The target was a UspA domain-containing protein from Propionibacteriaceae.

Target sequence: MSVVAVAYNSSDAGRAALRSGIAEAKREGRGLVVLHVVEDLSADARDHAERETRAAVDAAGGDPDQVQVVVGAQGMDPAGALIDQAVQAGAELLVIGGRHRSAVGKLLMGSTVQRILLDAPMPLLFVKPDNR

Starting nanobody, numbered sequentially along the chain: QVQLQESGGGLVQAGGSLRLSCAASGSFTSLLYMGWYRQAPGKQRELLASILDDGSTYYADSVKDRFTISRDNAKNTVYLQINSLKPEDTAVYYCNSLGEESRGLIKPYWGQGTQVTVSS

All structures and outcomes here came from computational prediction, with nothing measured in a laboratory.

Under G104R + K107D, the predicted interface became much weaker than that of the starting design, the first baseline. In the binder's CDR3, Gly104 had formed a backbone hydrogen bond with target Phe126, and Lys107 had packed against target Pro123. The variant could not be placed reliably on the target, and the loss could not be assigned to either change alone.

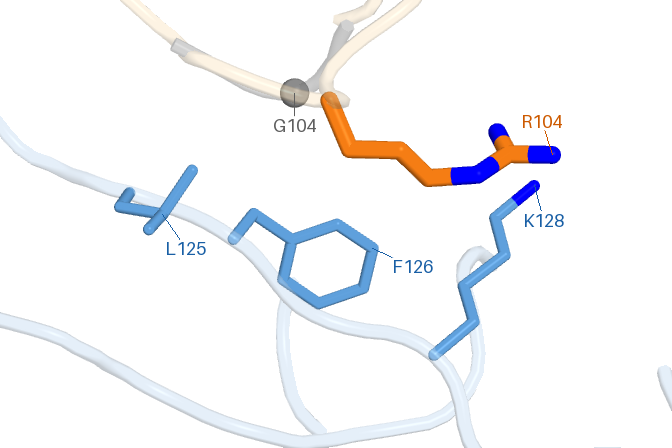
G104R beside target Leu125, Phe126 and Lys128, with the old side chain in gray, the new one in orange and the target's residues in blue. In every panel, a dashed line is a polar contact in that particular model; the discussion ignores those that don't recur across predictions.

D53E + Y58V in the binder's CDR2, compared with the baseline, produced roughly equivalent predicted binding. Asp53 had no consistent partner, whereas the longer glutamate reached target Arg101 to form a salt bridge. Binder position 58 only grazed target Met109, as either tyrosine or valine. The new salt bridge may have been worth little or been offset by the valine, and neither change was kept.

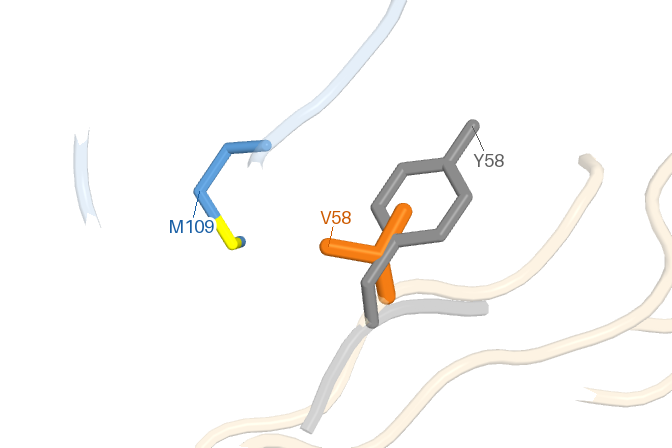
Y58V near target Met109.

The L105R + P108L substitutions were predicted to reduce affinity sharply. Binder Leu105 had lain lightly against target Leu93, Pro123, Leu124 and Leu125, while binder Pro108 had rested on target Leu117. No dependable binding arrangement emerged. Either a charge beside that nonpolar patch or the loss of proline's rigidity in CDR3 could have been responsible.

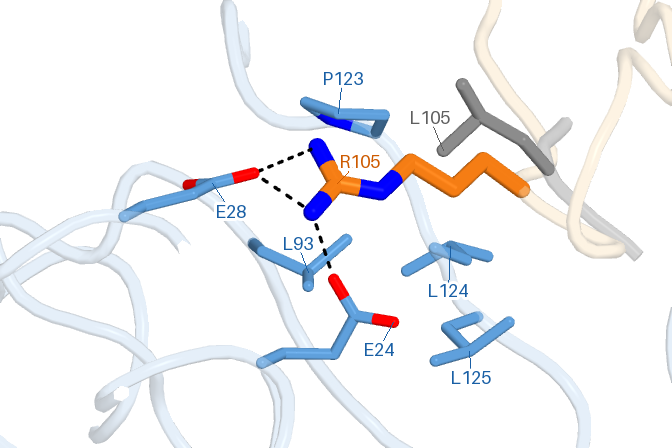
L105R with target Glu24, Glu28, Leu93, Pro123, Leu124 and Leu125.

For the L105I variant, the predicted strength of binding shrank. The isoleucine packed against target Leu125, where leucine had made only glancing contact, but the binder's neighboring Ile106 lost its packing on target Leu124. Branching closer to the backbone may have shifted this stretch of CDR3, so that even a conservative change had a cost. The baseline stood.

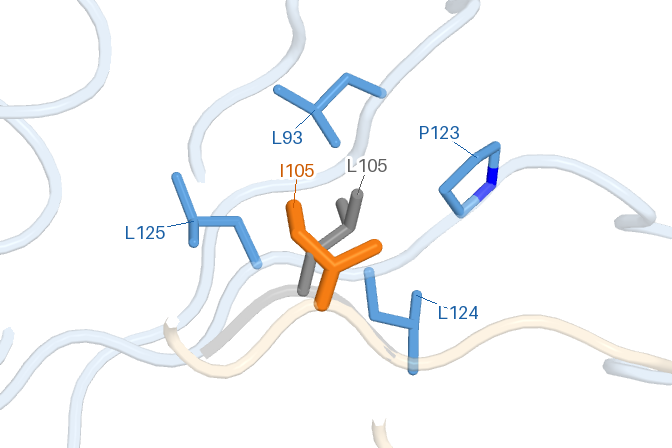
L105I among target Leu93, Pro123, Leu124 and Leu125.

Under Y33G + G104L, the modelled interface became far weaker, and the binder's position was uncertain. Tyr33, in CDR1, had covered target Leu108, Val113 and Leu117, and glycine left no side chain to do so. The variant also added bulk at binder position 104, where the backbone had bonded to target Phe126. Either change could have accounted for the result.

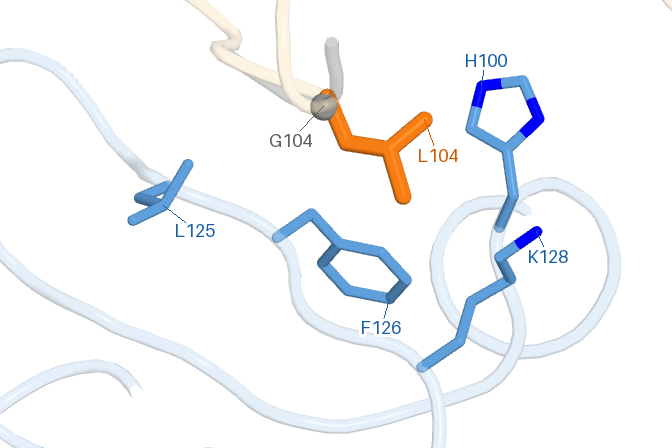
G104L near target His100, Leu125, Phe126 and Lys128.

D53Q + E100D, compared with the baseline, produced much looser predicted binding, with no trustworthy model of the complex. Binder Asp53 had lacked a steady contact, but Glu100 in CDR3 had formed a salt bridge with target Arg101. The shorter aspartate may have failed to reach it, although the glutamine also removed a negative charge from the same region, and the effects were not separated.

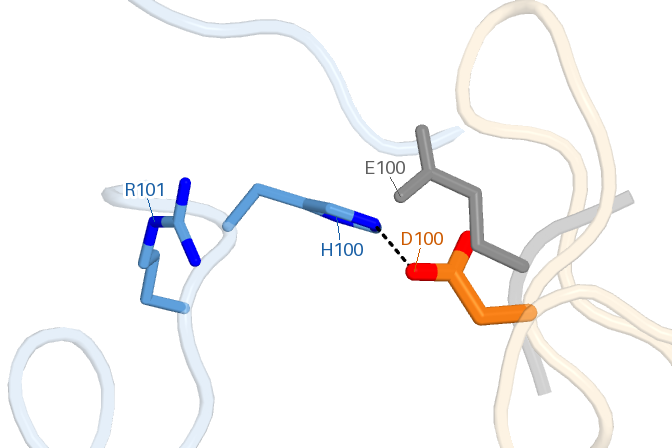
E100D beside target His100 and Arg101.

The G104L substitution alone was predicted to reduce affinity greatly, again leaving the binder without a well-defined placement. This change was therefore sufficient for a large loss even with binder Tyr33 intact. Glycine takes little room and allows unusual backbone angles, and either property may have helped CDR3 bond to the target strand at Phe126.

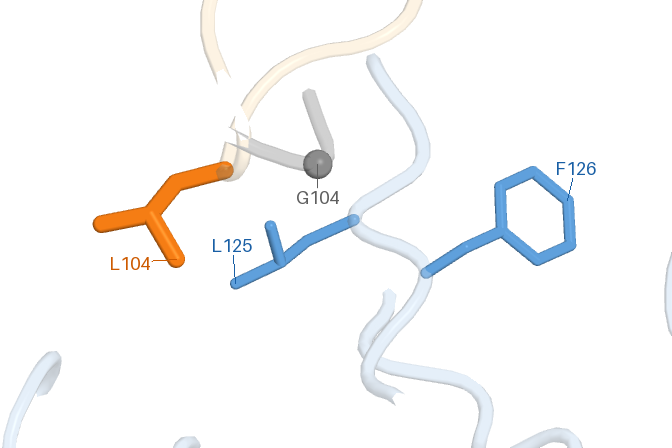
G104L next to target Leu125 and Phe126.

For the S30D variant, the predicted strength of binding persisted at about the same level. Ser30, in the binder's CDR1, had formed a hydrogen bond with target Arg101, while the aspartate found no lasting partner despite its complementary charge. The serine's bond thus seemed dispensable, but the change offered no gain and was not kept.

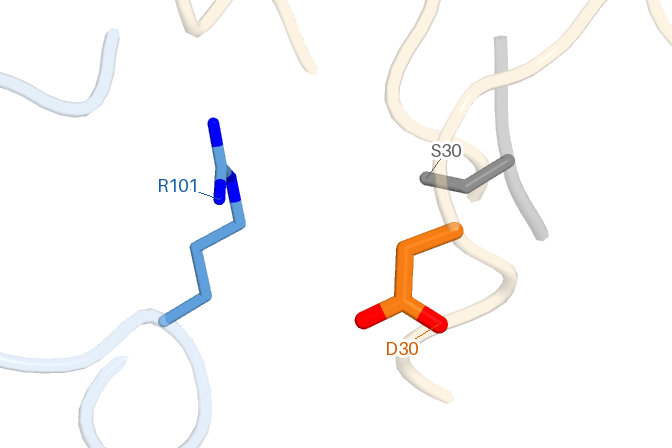
S30D near target Arg101.

Under G104M, the predicted interface became weaker. The methionine preserved the backbone bond to target Phe126 and added packing against Phe126 and Lys128, while binder Arg45 gained contact with target Leu118. The extra contacts did not explain the decline. Flexible methionine was tolerated better than leucine, but both results suggested that a side chain here strained the loop's fit. Glycine stayed.

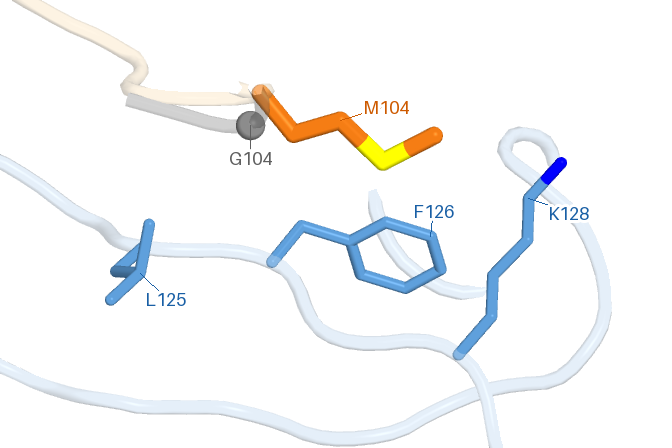
G104M with target Leu125, Phe126 and Lys128.

N96W + K107M in the binder, compared with the baseline, produced tighter predicted binding. At the base of CDR3, Asn96 had only brushed target Leu117, whereas tryptophan packed against both Leu117 and Leu118, a good match of a broad ring to a nonpolar helix surface. Binder Met107 lay on target Pro123, as the lysine had.

The surroundings also rearranged. Binder Tyr33 left target Val113 and Leu117 to pack against Gln114, and both Tyr33 and binder Ser50 formed hydrogen bonds with that glutamine. Binder Leu98 lost its contact with target Leu117. The contacts pointed toward the tryptophan, but this variant could not apportion the gain. Both changes entered the new baseline.

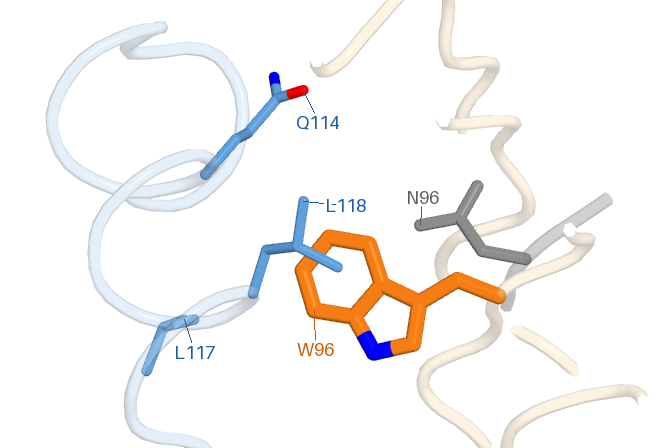
N96W with target Gln114, Leu117 and Leu118.

The L32F + L98I substitutions were predicted to reduce affinity. In the binder's CDR1, Phe32 kept the leucine's contact with target Arg101 and added Val104. In CDR3, Ile98 kept target Leu108 and added Ile116 and Leu117. Binder Tyr33 and Trp96 both picked up target Val113, and Tyr33 bonded to the backbone of target Leu108. However, Tyr33 and Ser50 lost their hold on target Gln114, which may have outweighed the added packing. Neither change was carried forward.

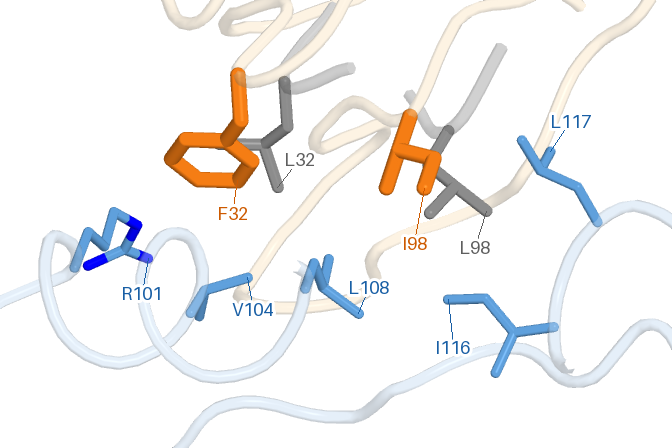
L98I and L32F with target Arg101, Val104, Leu108, Ile116 and Leu117.

For the S102R variant, the predicted strength of binding grew substantially. Neither serine nor arginine at this CDR3 position touched the target consistently, and binder Ile106 lost its packing on target Leu124, so the contacts did not explain the gain. An effect on loop shape or overall charge was possible but unproven. Arg102 joined Trp96 and Met107 in the baseline.

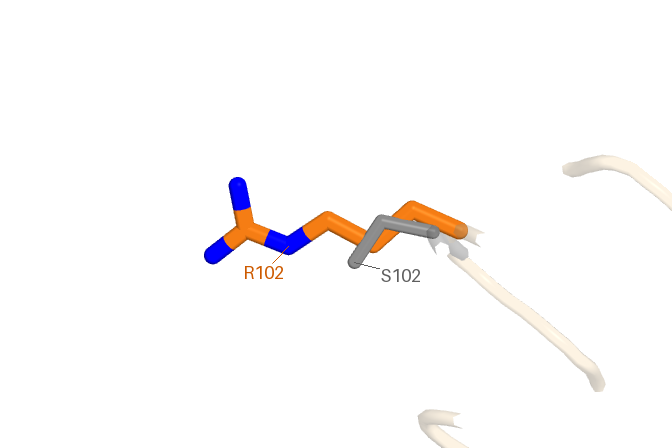
S102R, with no target residue close enough to be drawn.

Under L32E, the predicted interface became much weaker, and the binder could no longer be positioned with confidence. In this baseline, binder Leu32 had packed against target Val104 and Leu108. Although target Arg101 was nearby, placing a carboxylate against those nonpolar side chains probably cost more than any charge attraction returned.

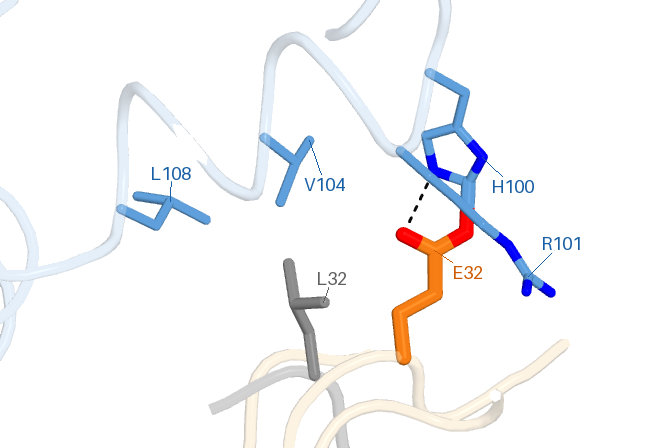
L32E among target His100, Arg101, Val104 and Leu108.

W96N in the binder, compared with the baseline, produced far looser predicted binding. Restoring asparagine replaced the packing on target Leu117 and Leu118 with a light touch on Leu117. Binder Tyr33 lost target Gln114 and returned to Val113, binder Leu98 regained target Leu117, and binder Leu32 traded target Leu108 for Arg101. This reversal isolated the value of Trp96, which appeared both to cover the leucines and to steer Tyr33 toward Gln114. The tryptophan stayed.

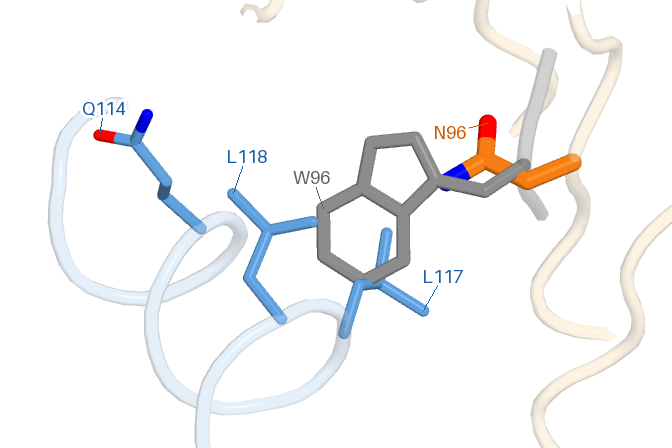
W96N with target Gln114, Leu117 and Leu118.

The Y58S substitution was predicted to reduce affinity markedly. Binder Tyr58 had by now settled against target Ser111 and Gln114, and serine made no steady contact. Binder Leu32 again moved from target Leu108 to Arg101, and binder Leu47 gained target Leu118. Valine had been tolerated at position 58 alongside D53E, when the tyrosine only grazed the target, so the ring's value probably depended on how the binder was seated. The change was dropped.

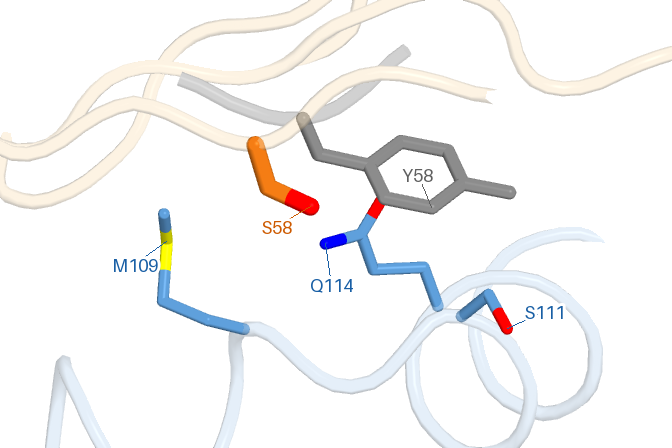
Y58S near target Met109, Ser111 and Gln114.

The best design overall carried N96W + S102R + K107M. It had a confidently modelled interface and was predicted to bind far more strongly than the starting nanobody.

Final sequence: QVQLQESGGGLVQAGGSLRLSCAASGSFTSLLYMGWYRQAPGKQRELLASILDDGSTYYADSVKDRFTISRDNAKNTVYLQINSLKPEDTAVYYCWSLGEERRGLIMPYWGQGTQVTVSS

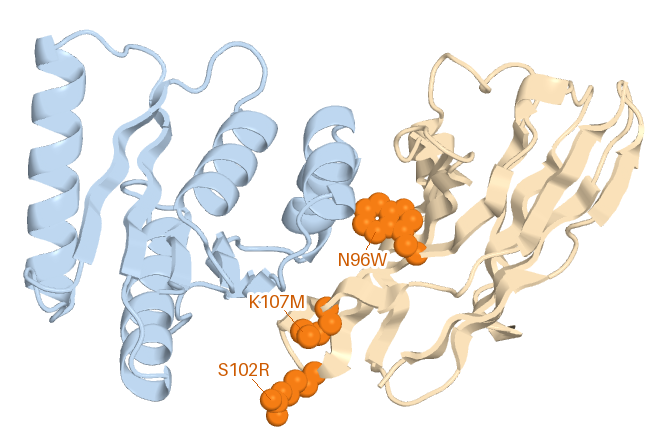
The final complex, with the target in pale blue, the binder in pale orange and the side chains that differ from the start as orange spheres.

Taken together, the predictions favored nonpolar cover for the target's helical surface: binder Trp96 on Leu117 and Leu118, binder Leu32 on Val104 and Leu108, and binder Tyr33 and Leu98 also on Leu108. They favored surrounding target Gln114 with hydrogen bonds from binder Tyr33 and Ser50 and with the ring of binder Tyr58. Along the target strand, the preferred CDR3 kept Gly104 and Leu105, with backbone bonds from binder Gly104 to target Phe126 and from binder Ile106 to target Leu124. Binder Asp53 and Glu100 paired with target Arg101 in the final model, although adding an acid at binder position 30 had brought no benefit. Arginine was favored at binder position 102 for reasons the contacts did not reveal.

In the binder, the predictions argued against bulk at 104, isoleucine at 105, an acid at 32 and small polar residues at 58 or 96. They also cautioned against pursuing extra packing at the expense of the hydrogen bonds to target Gln114 or the fit of CDR3 along the strand.